Client: The target is a dioxygenase from Pseudomonadaceae, possibly just one domain, with this sequence: MADFESICGYHAHVYFMTSEQEQTAQWIRSQIAERYPDVRIGRWHERPVGPHSQPMYQLAFSVADMPSVLPWLMCNQRGLSILIHPETRDAYREHAEYAAWLGTPLPLNLGALPRTTS

The starting minibinder is: QSWKGKKYSPEALVMLGVLEIKKKFPDKPVQIVLALVKPTNESQKILIALYKIDDKLFAIEFENGKAGEIKEVQ

Predicted complex (target, then binder):
């Protein structure tokens, strides 16, 4: 069983498809950058990459930042889908077993993720 | 506050609840709907988190960093 204490951080993926959703995703991105400077903001992906079925960007943040970042996202997701998962040594399990959604869940292409032995 | 074993932010407990839900529904996406802190004291000992799987809602109550039973909400 994965030990909850082995979590080294969290990722959030903010998805968008329509122009309106894109504007909202940009707003969230700028707000996170201003409010939480230790959050690492990934590239803006205009096309699906890896397990992600829509355009998105990643936010990466520490266990210590979780109490600030998660409630802000919960209150400000504005109808977007946001995937949240811990960062562990097993990318497949992070997305398959440990992930949760703010807003409507989207399909993930789990076959695109590496499997690791544990 | 540390995530390790003794002290839990409400947000860390919400993610713990996700893991408990995933044990019961391993192949279904889990949506975090909301979380409420019961105002019992400043230590935030009681948290209630609400999760959605398909069209059903489930609640978990947390005390002292420990998840209670998963209860379906009617």
């Amino acid at each position: 069983m994965a030990d909850f204490e082995s979590i080294c951080g969290y990722h959030a993926h903010v998805y968008f498809m329509t122009s309106e959703q894109e504007q909202t995703a940009q707003w969230i991105r700028s707000q996170i950058a201003e409010r939480y400077p230790d959050v690492r903001i990934g590239r803006w992906h205009e096309r699906p990459v890896g397990p992600h079925s829509q355009p998105m960007y990643q936010l990466a943040f520490s266990v210590a930042d979780m109490p600030s970042v998660l409630p802000w996202l919960m209150c400000n997701q504005r109808g977007l889908s946001i995937l949240i998962h811990p960062e562990t040594r097993d990318a497949y399990r992070e997305h398959a077993e440990y992930a949760a959604w703010l807003g409507t869940p989207l399909p993930l292409n789990l076959g695109a993720l590496p499997r690791t032995t544990s | 506050q540390s995530w390790k074993g003794k002290k839990y932010s409400p947000e860390a407990l919400v993610m713990l609840g996700v893991l408990e839900i995933k044990k019961k529904f391993p192949d279904k996406p889990v949506q975090i709907v909301l979380a409420l802190v019961k105002p019992t004291n400043e230590s935030q000992k009681i948290l209630i988190a609400l999760y959605k799987i398909d069209d059903k809602l489930f609640a978990i109550e947390f005390e002292n960093g420990k998840a209670g039973e998963i209860k379906e909400v009617q």

Consultant: Every structure and effect on binding here comes from computation, not experiment.

Client: Take binder mutations Glu11 to Tyr, Leu16 to Val and Ile32 to Phe. Is predicted binding stronger or weaker?

Consultant: Weaker. In the binder's first helix, Glu11 lies against target Met66, Pro67, Leu70 and Pro71, and Leu16 touches target Phe4. Ile32, in the first strand, meets target Ala100 and Leu102 and forms a backbone hydrogen bond with Trp101. The mutant cannot be placed reliably. Two new rings may crowd the interface, but no mutation is isolated.

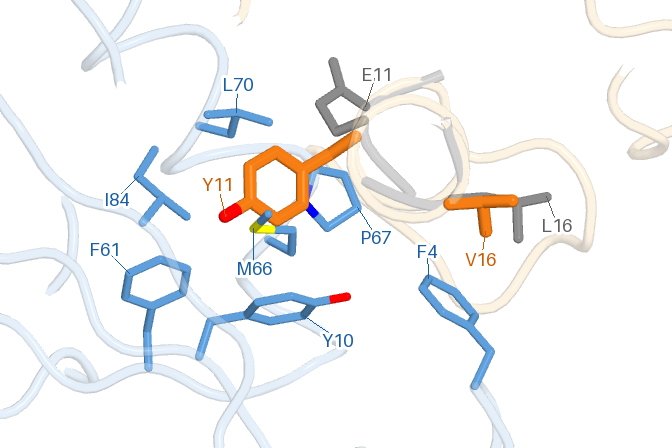
Glu11 to Tyr and Leu16 to Val overlaid on the parent pose near target Phe4, Met66 and Leu70, with old side chains gray, new ones orange and target residues blue. Here and below, any dashes link polar atoms that lie close in one sampled model; the text counts only contacts that most of the models share.

Client: Are Ala12 to Glu, Met15 to Gln and Leu34 to Tyr likely to reinforce the interaction?

Consultant: No, they likely undermine it, leaving the pose uncertain. In the helix, Ala12 grazes target Phe4, while Met15 rests against Phe4 and Met66. Loop residue Leu34 brushes target Met74. Polar glutamine may suit those greasy neighbors poorly, though any of the three could matter.

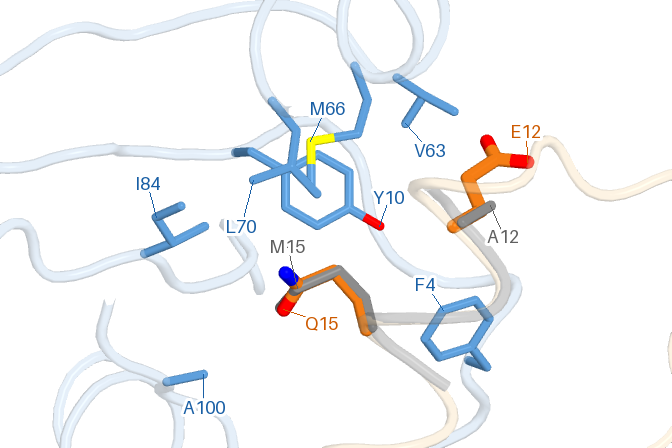
Met15 to Gln and Ala12 to Glu overlaid on the parent pose near target Phe4, Val63 and Met66.

Client: If Glu11 to Ile, Gln31 to Trp and Ile32 to Val were the only differences from the parent sequence, would binding stay the same?

Consultant: No, it is predicted to decrease. Strand residue Gln31 sits against target Gly103, where tryptophan adds considerable bulk, while valine shortens the reach toward target Leu102. Isoleucine looks reasonable for Glu11's nonpolar surroundings, yet the combination finds no dependable pose.

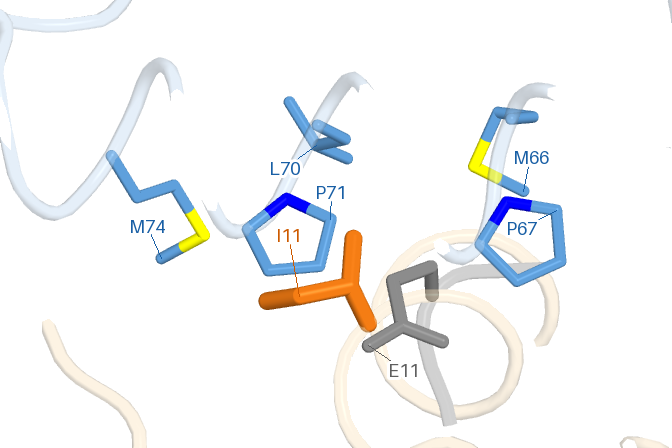
Glu11 to Ile beside target Met66, Pro67, Leu70 and Pro71.

Client: Which word fits the predicted binding of Glu11 to Gln with Met15 to Arg: stronger or weaker?

Consultant: Weaker, with no clear placement. The helix loses a negative charge beside target Pro67 and gains a positive one beside Phe4 and Met66. Burying arginine there could be costly, but I cannot separate the two effects.

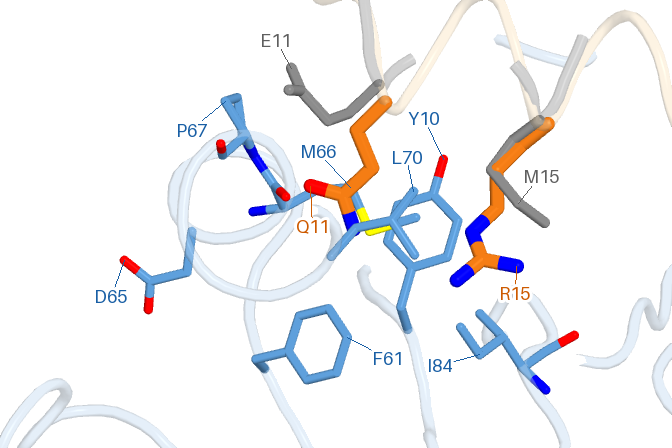
Glu11 to Gln and Met15 to Arg overlaid on the parent pose near target Met66, Pro67 and Leu70.

Client: Should Lys22 to His reinforce the interaction?

Consultant: Yes, reinforcement is predicted, and this mutant becomes the parent sequence. From the first helix, Lys22 touches target Glu97 and hydrogen-bonds to the backbone of Ala96. Histidine keeps the Glu97 contact and bonds to the backbone of Ala99 instead. Its compact ring may hold a hydrogen bond with less loss of flexibility than lysine's long chain.

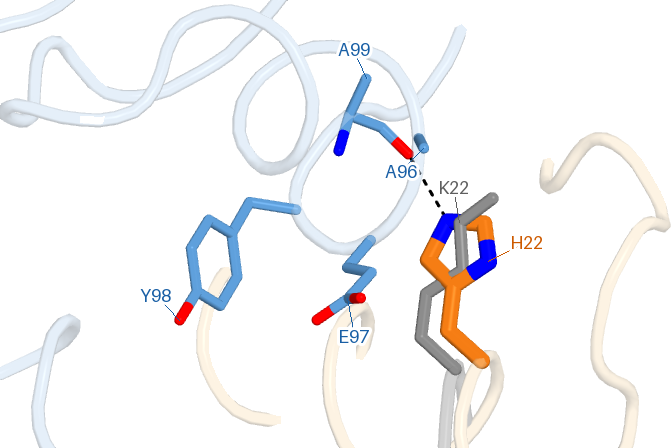
Lys22 to His beside target Ala96, Glu97, Tyr98 and Ala99.

Client: Would binding stay the same with His22 to Leu and Pro29 to Ile?

Consultant: No, it is expected to fall sharply, and the pose becomes unreliable. Leucine's side chain cannot hydrogen-bond to target Ala99. Isoleucine replaces a rigid loop proline that rests against target Pro105. Either loss might be responsible.

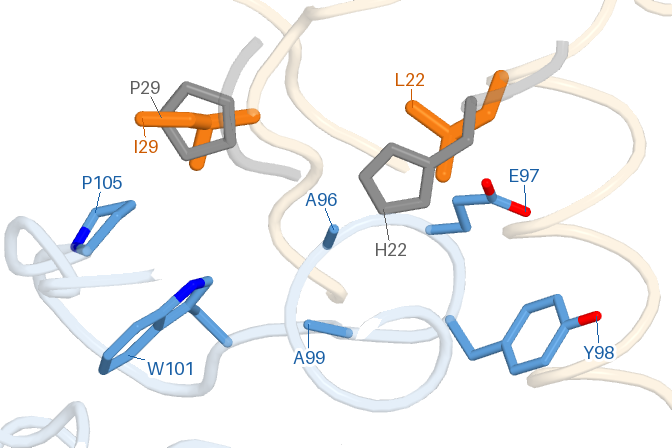
His22 to Leu and Pro29 to Ile near target Glu97, Ala99 and Pro105.

Client: Ala12 to Glu with Leu19 to Pro: stronger or weaker?

Consultant: Much stronger in the prediction, so both are carried forward. Ala12 only skims target Phe4 and Tyr10, whereas the longer glutamate reaches Val63. Leu19 touches target Met1 and Tyr98, and proline retains only Tyr98. Binder Val18 gains target Tyr98 and Ala99, while binder Met15 loses target Met66. Proline often bends a helix and may reseat this one, but neither mutation can be credited alone.

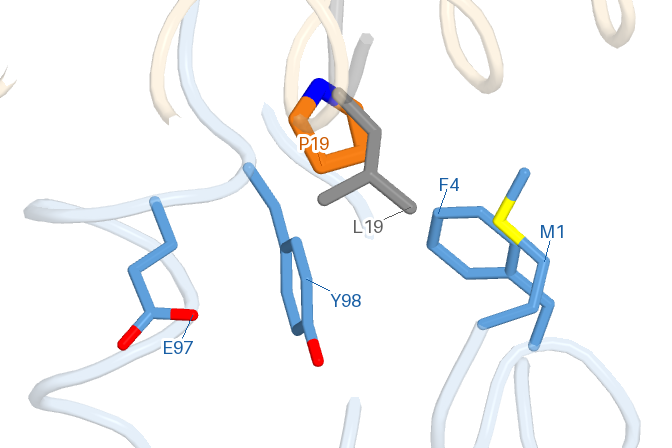
Leu19 to Pro near target Met1, Phe4 and Tyr98.

Client: Are Leu16 to Val and Pro29 to Ala likely to reinforce binding?

Consultant: No, they likely undermine it severely, and no convincing pose emerges. Both shrink side chains with nonpolar contacts, Leu16 with target Phe4 and Pro29 with target Pro105. Alanine may also loosen the loop leading into the strand.

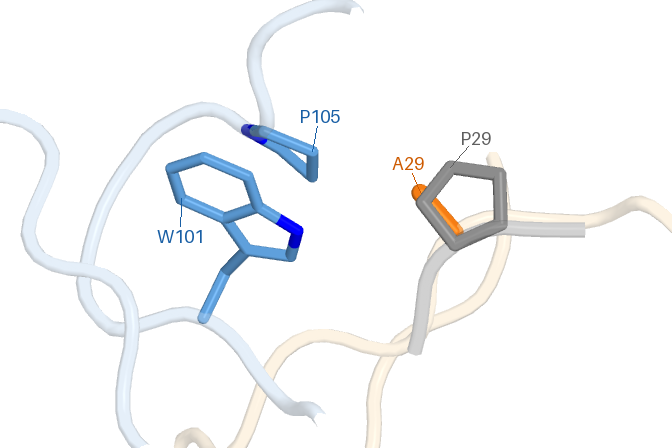
Pro29 to Ala near target Trp101 and Pro105.

Client: If Ile53 to Val were the only difference, would binding remain the same?

Consultant: Yes, about the same by prediction, and the parent sequence stays. This position in the binder's third strand has no consistent target contact with either residue, which probably makes the lost methyl group unimportant.

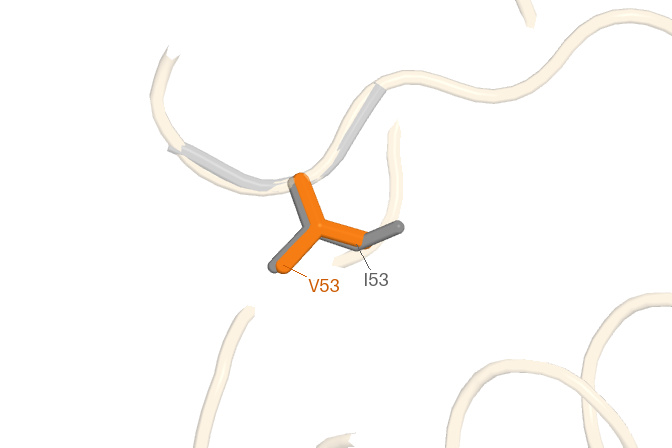
Ile53 to Val, with no target residue near enough to show.

Client: Stronger or weaker for Glu11 to Thr, Val18 to Pro and Ile32 to Gln?

Consultant: Far weaker, as modelled, without a trustworthy pose. Threonine shortens the side chain facing target Leu70. A second helix proline replaces Val18, which contacts target Tyr98, Ala99 and Ala100. Glutamine brings polarity to Ile32's hydrophobic site among target Met74, Ala100 and Leu102. Each could contribute.

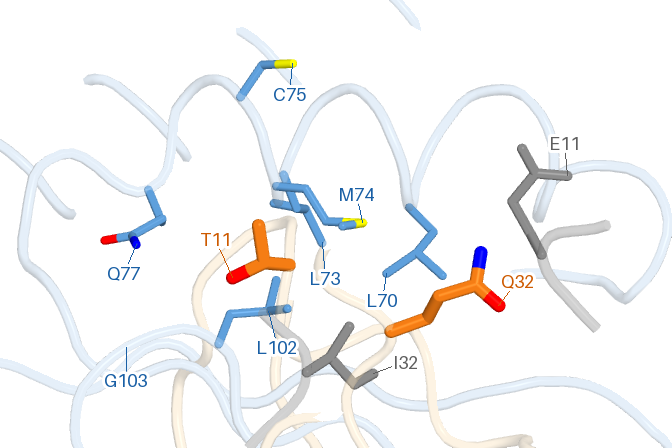
Glu11 to Thr and Ile32 to Gln overlaid on the parent pose near target Leu70, Met74 and Leu102.

Client: Is Asp27 to Gly likely to reinforce the interaction?

Consultant: No, it likely leaves it as is, so it is not kept. Neither residue at this loop position engages the target steadily. Binder Ser9 picks up target Pro67 and binder Met15 regains target Met66, without a clear predicted benefit.

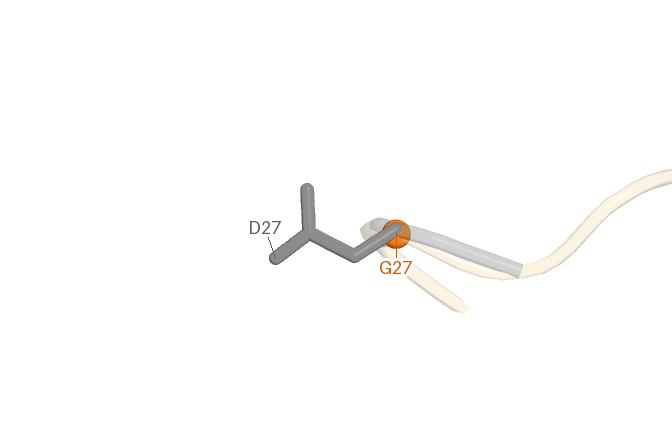
Asp27 to Gly, with no target residue within drawing range.

Client: Would binding be unchanged by His22 to Lys, Ile32 to Val and Ala35 to Lys?

Consultant: No, a large decrease is predicted, with the placement in doubt. Restoring lysine undoes the earlier favorable mutation beside target Ala99. Valine may underfill Ile32's site, and loop residue Ala35, just touching target Met74, becomes long and charged.

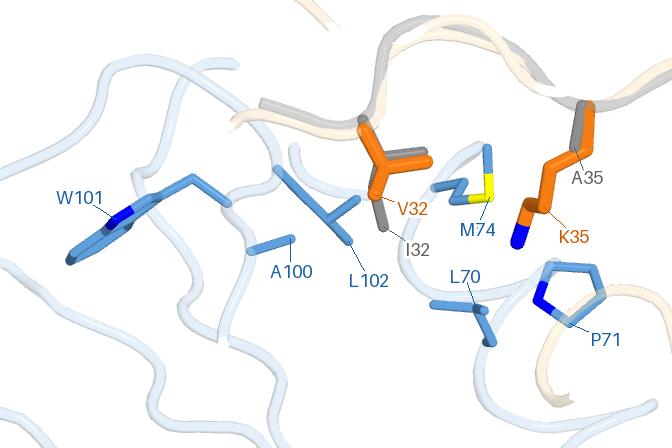
Ile32 to Val and Ala35 to Lys overlaid on the parent pose near target Met74, Ala100 and Leu102.

Client: What about Trp3 to Val, Val30 to Tyr and Ala35 to Asn: stronger or weaker?

Consultant: Predicted binding is much weaker, and no firm pose appears. Loop residue Trp3 has no steady contact in this parent sequence, and Ala35 has little. Val30 pairs with target Trp101 through its backbone. Tyrosine could make that bond too, so the contacts don't explain the loss.

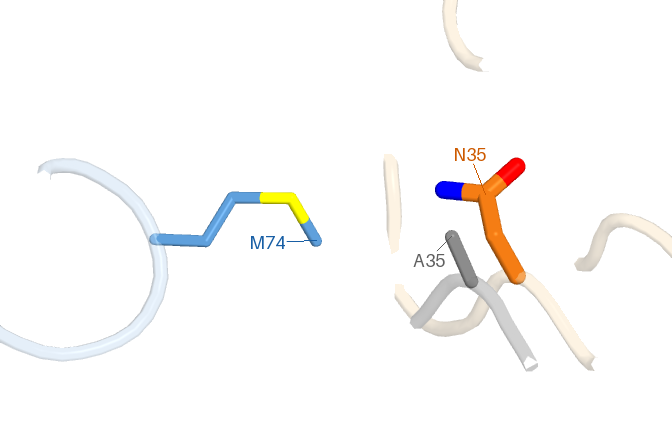
Ala35 to Asn overlaid on the parent pose beside target Met74.

Client: Are Glu20 to Lys, Ala35 to Pro and Pro39 to Ala likely to reinforce binding?

Consultant: Yes, they likely do, and all three enter the parent sequence. Helix residue Glu20 gives up its contact with target Met1, position 35 leaves target Met74, and position 39, in the second strand, remains without a steady contact. Binder Leu34, however, now settles against Met74. Proline next door may steady that loop, though its effect is not isolated.

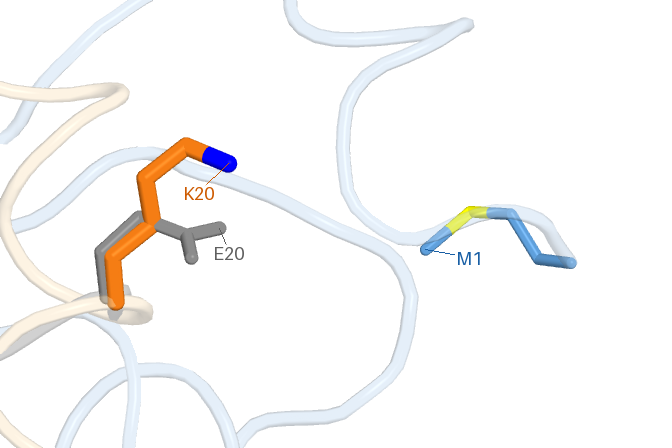
Glu20 to Lys near target Met1.

Client: Would binding stay the same with Tyr8 to Phe, Val18 to Trp and Gln31 to Ser?

Consultant: No, it is expected to drop steeply, leaving the complex poorly defined. Loop residue Tyr8, which skims target Phe4, loses only a hydroxyl. Tryptophan may be too large for Val18's place against target Tyr98 and Ala100. Serine may be too short to replace Gln31, which here hydrogen-bonds to the backbone of target Gly103 and touches Pro105.

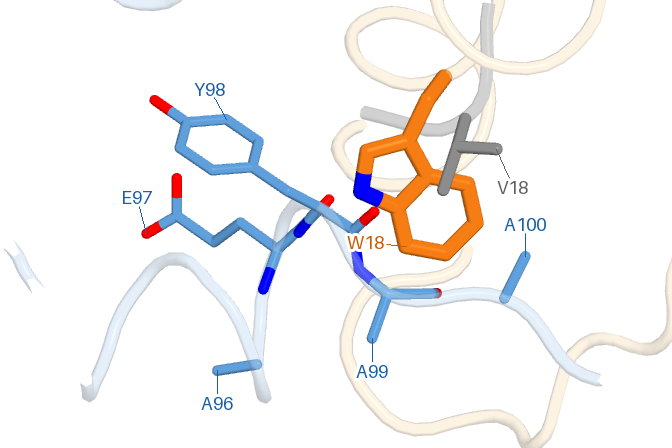
Val18 to Trp overlaid on the parent pose near target Tyr98, Ala99 and Ala100.

Client: Does Val18 to Arg with His22 to Phe give stronger or weaker binding?

Consultant: Far weaker, the model suggests, and its pose is unresolved. Arginine puts bulk and charge into a nonpolar contact with target Tyr98 and Ala100, while phenylalanine lacks the nitrogens histidine can use to bond with Ala99.

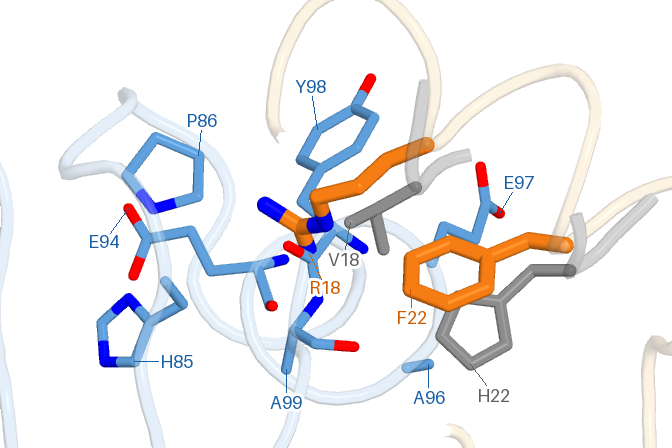
Val18 to Arg and His22 to Phe overlaid on the parent pose near target Glu97, Tyr98 and Ala99.

Client: Is His22 to Phe alone likely to reinforce the interaction?

Consultant: No, it likely undermines it greatly, even without the arginine. Phenylalanine contacts target Pro86, Tyr98, Ala99 and Ala100, and binder Pro19 gains target Phe4, but the Glu97 contact and Ala99 hydrogen bond disappear. Extra packing apparently cannot replace them. Since lysine also hydrogen-bonds yet trails histidine, the bond's partner or geometry probably matters too.

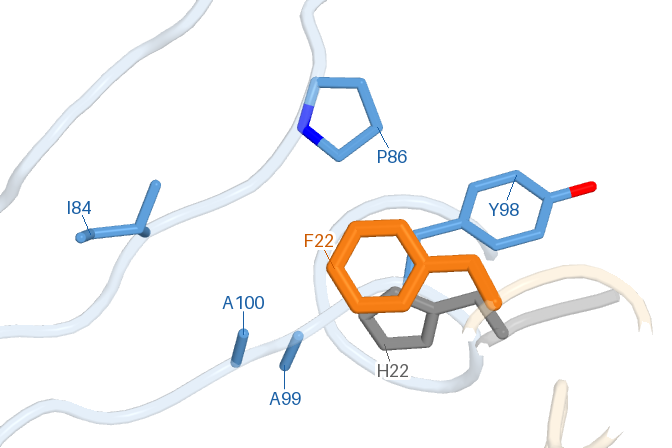
His22 to Phe near target Pro86, Tyr98, Ala99 and Ala100, with the parent binder overlaid on the mutant's pose.

Client: If Lys4 to His and Gln31 to Phe were the only differences, would binding remain the same?

Consultant: No, a major decrease is predicted. Binder loop position 4 has no steady contact either way. Phe31 lies against target Gly103 and Pro105 but loses the hydrogen bond to Gly103. Binder Met15 gains target Ala100 and binder Leu34 gains target Pro71, to no avail. The missing bond is the likelier cause, though Lys4 changes too.

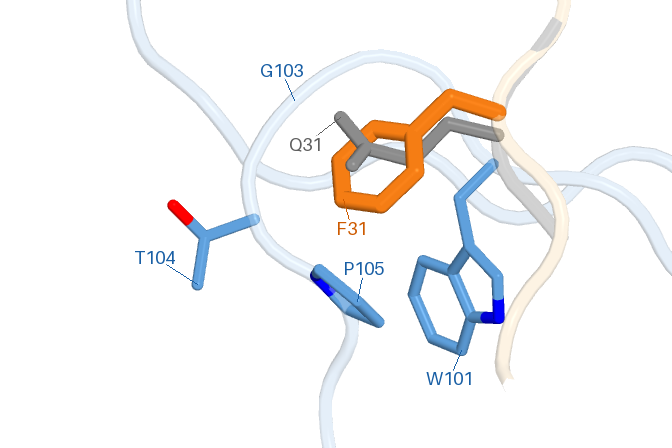
Gln31 to Phe near target Trp101, Gly103 and Pro105.

Client: Which design is best overall?

Consultant: The one combining Ala12 to Glu, Leu19 to Pro, Glu20 to Lys, Lys22 to His, Ala35 to Pro and Pro39 to Ala. It has a confidently modelled interface and is predicted to bind far better than the start: QSWKGKKYSPEELVMLGVPKIHKKFPDKPVQIVLPLVKATNESQKILIALYKIDDKLFAIEFENGKAGEIKEVQ

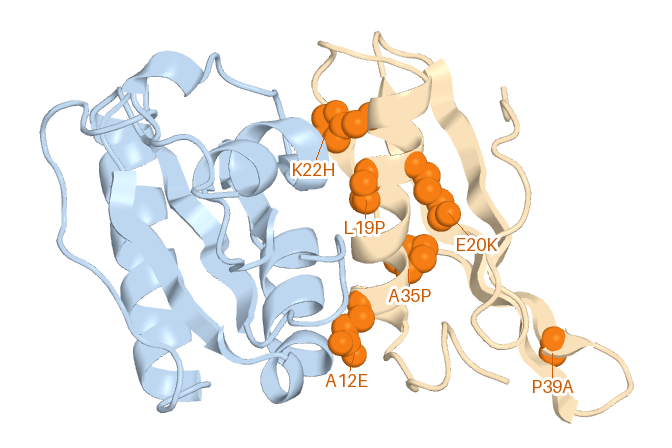
The final complex, with the target pale blue, the binder pale orange and side chains differing from the start as orange spheres.

Client: What does this target want from a binder?

Consultant: The predictions favor a strand that pairs with target Trp101 through the backbones of binder Val30 and Ile32, beside a helix covering a largely nonpolar surface. Aliphatic side chains suit that surface: binder Ile32 against target Leu70, Met74, Ala100 and Leu102, Leu34 against Met74 and Cys75, Met15 against Tyr10 and Ile84, and Leu16 against Phe4, which binder Trp3 also touches. Compact binder Val18 and Pro19 meet target Tyr98, and Pro29 meets Pro105.

They also favor polar side chains that reach the target's backbone, binder His22 to Ala99 and Gln31 to Gly103. Binder Glu11 lies along target Met66, Pro67, Leu70 and Pro71, and Glu12 against Val63, presumably using their carbon stems.

They disfavor swapping those hydrogen bonds for hydrophobic bulk, most clearly at position 22. Mutants that resize or add polarity to positions 15, 16, 18, 29 or 32, or replace Glu11, also fare poorly, although each carries several mutations, so those individual preferences remain inferences.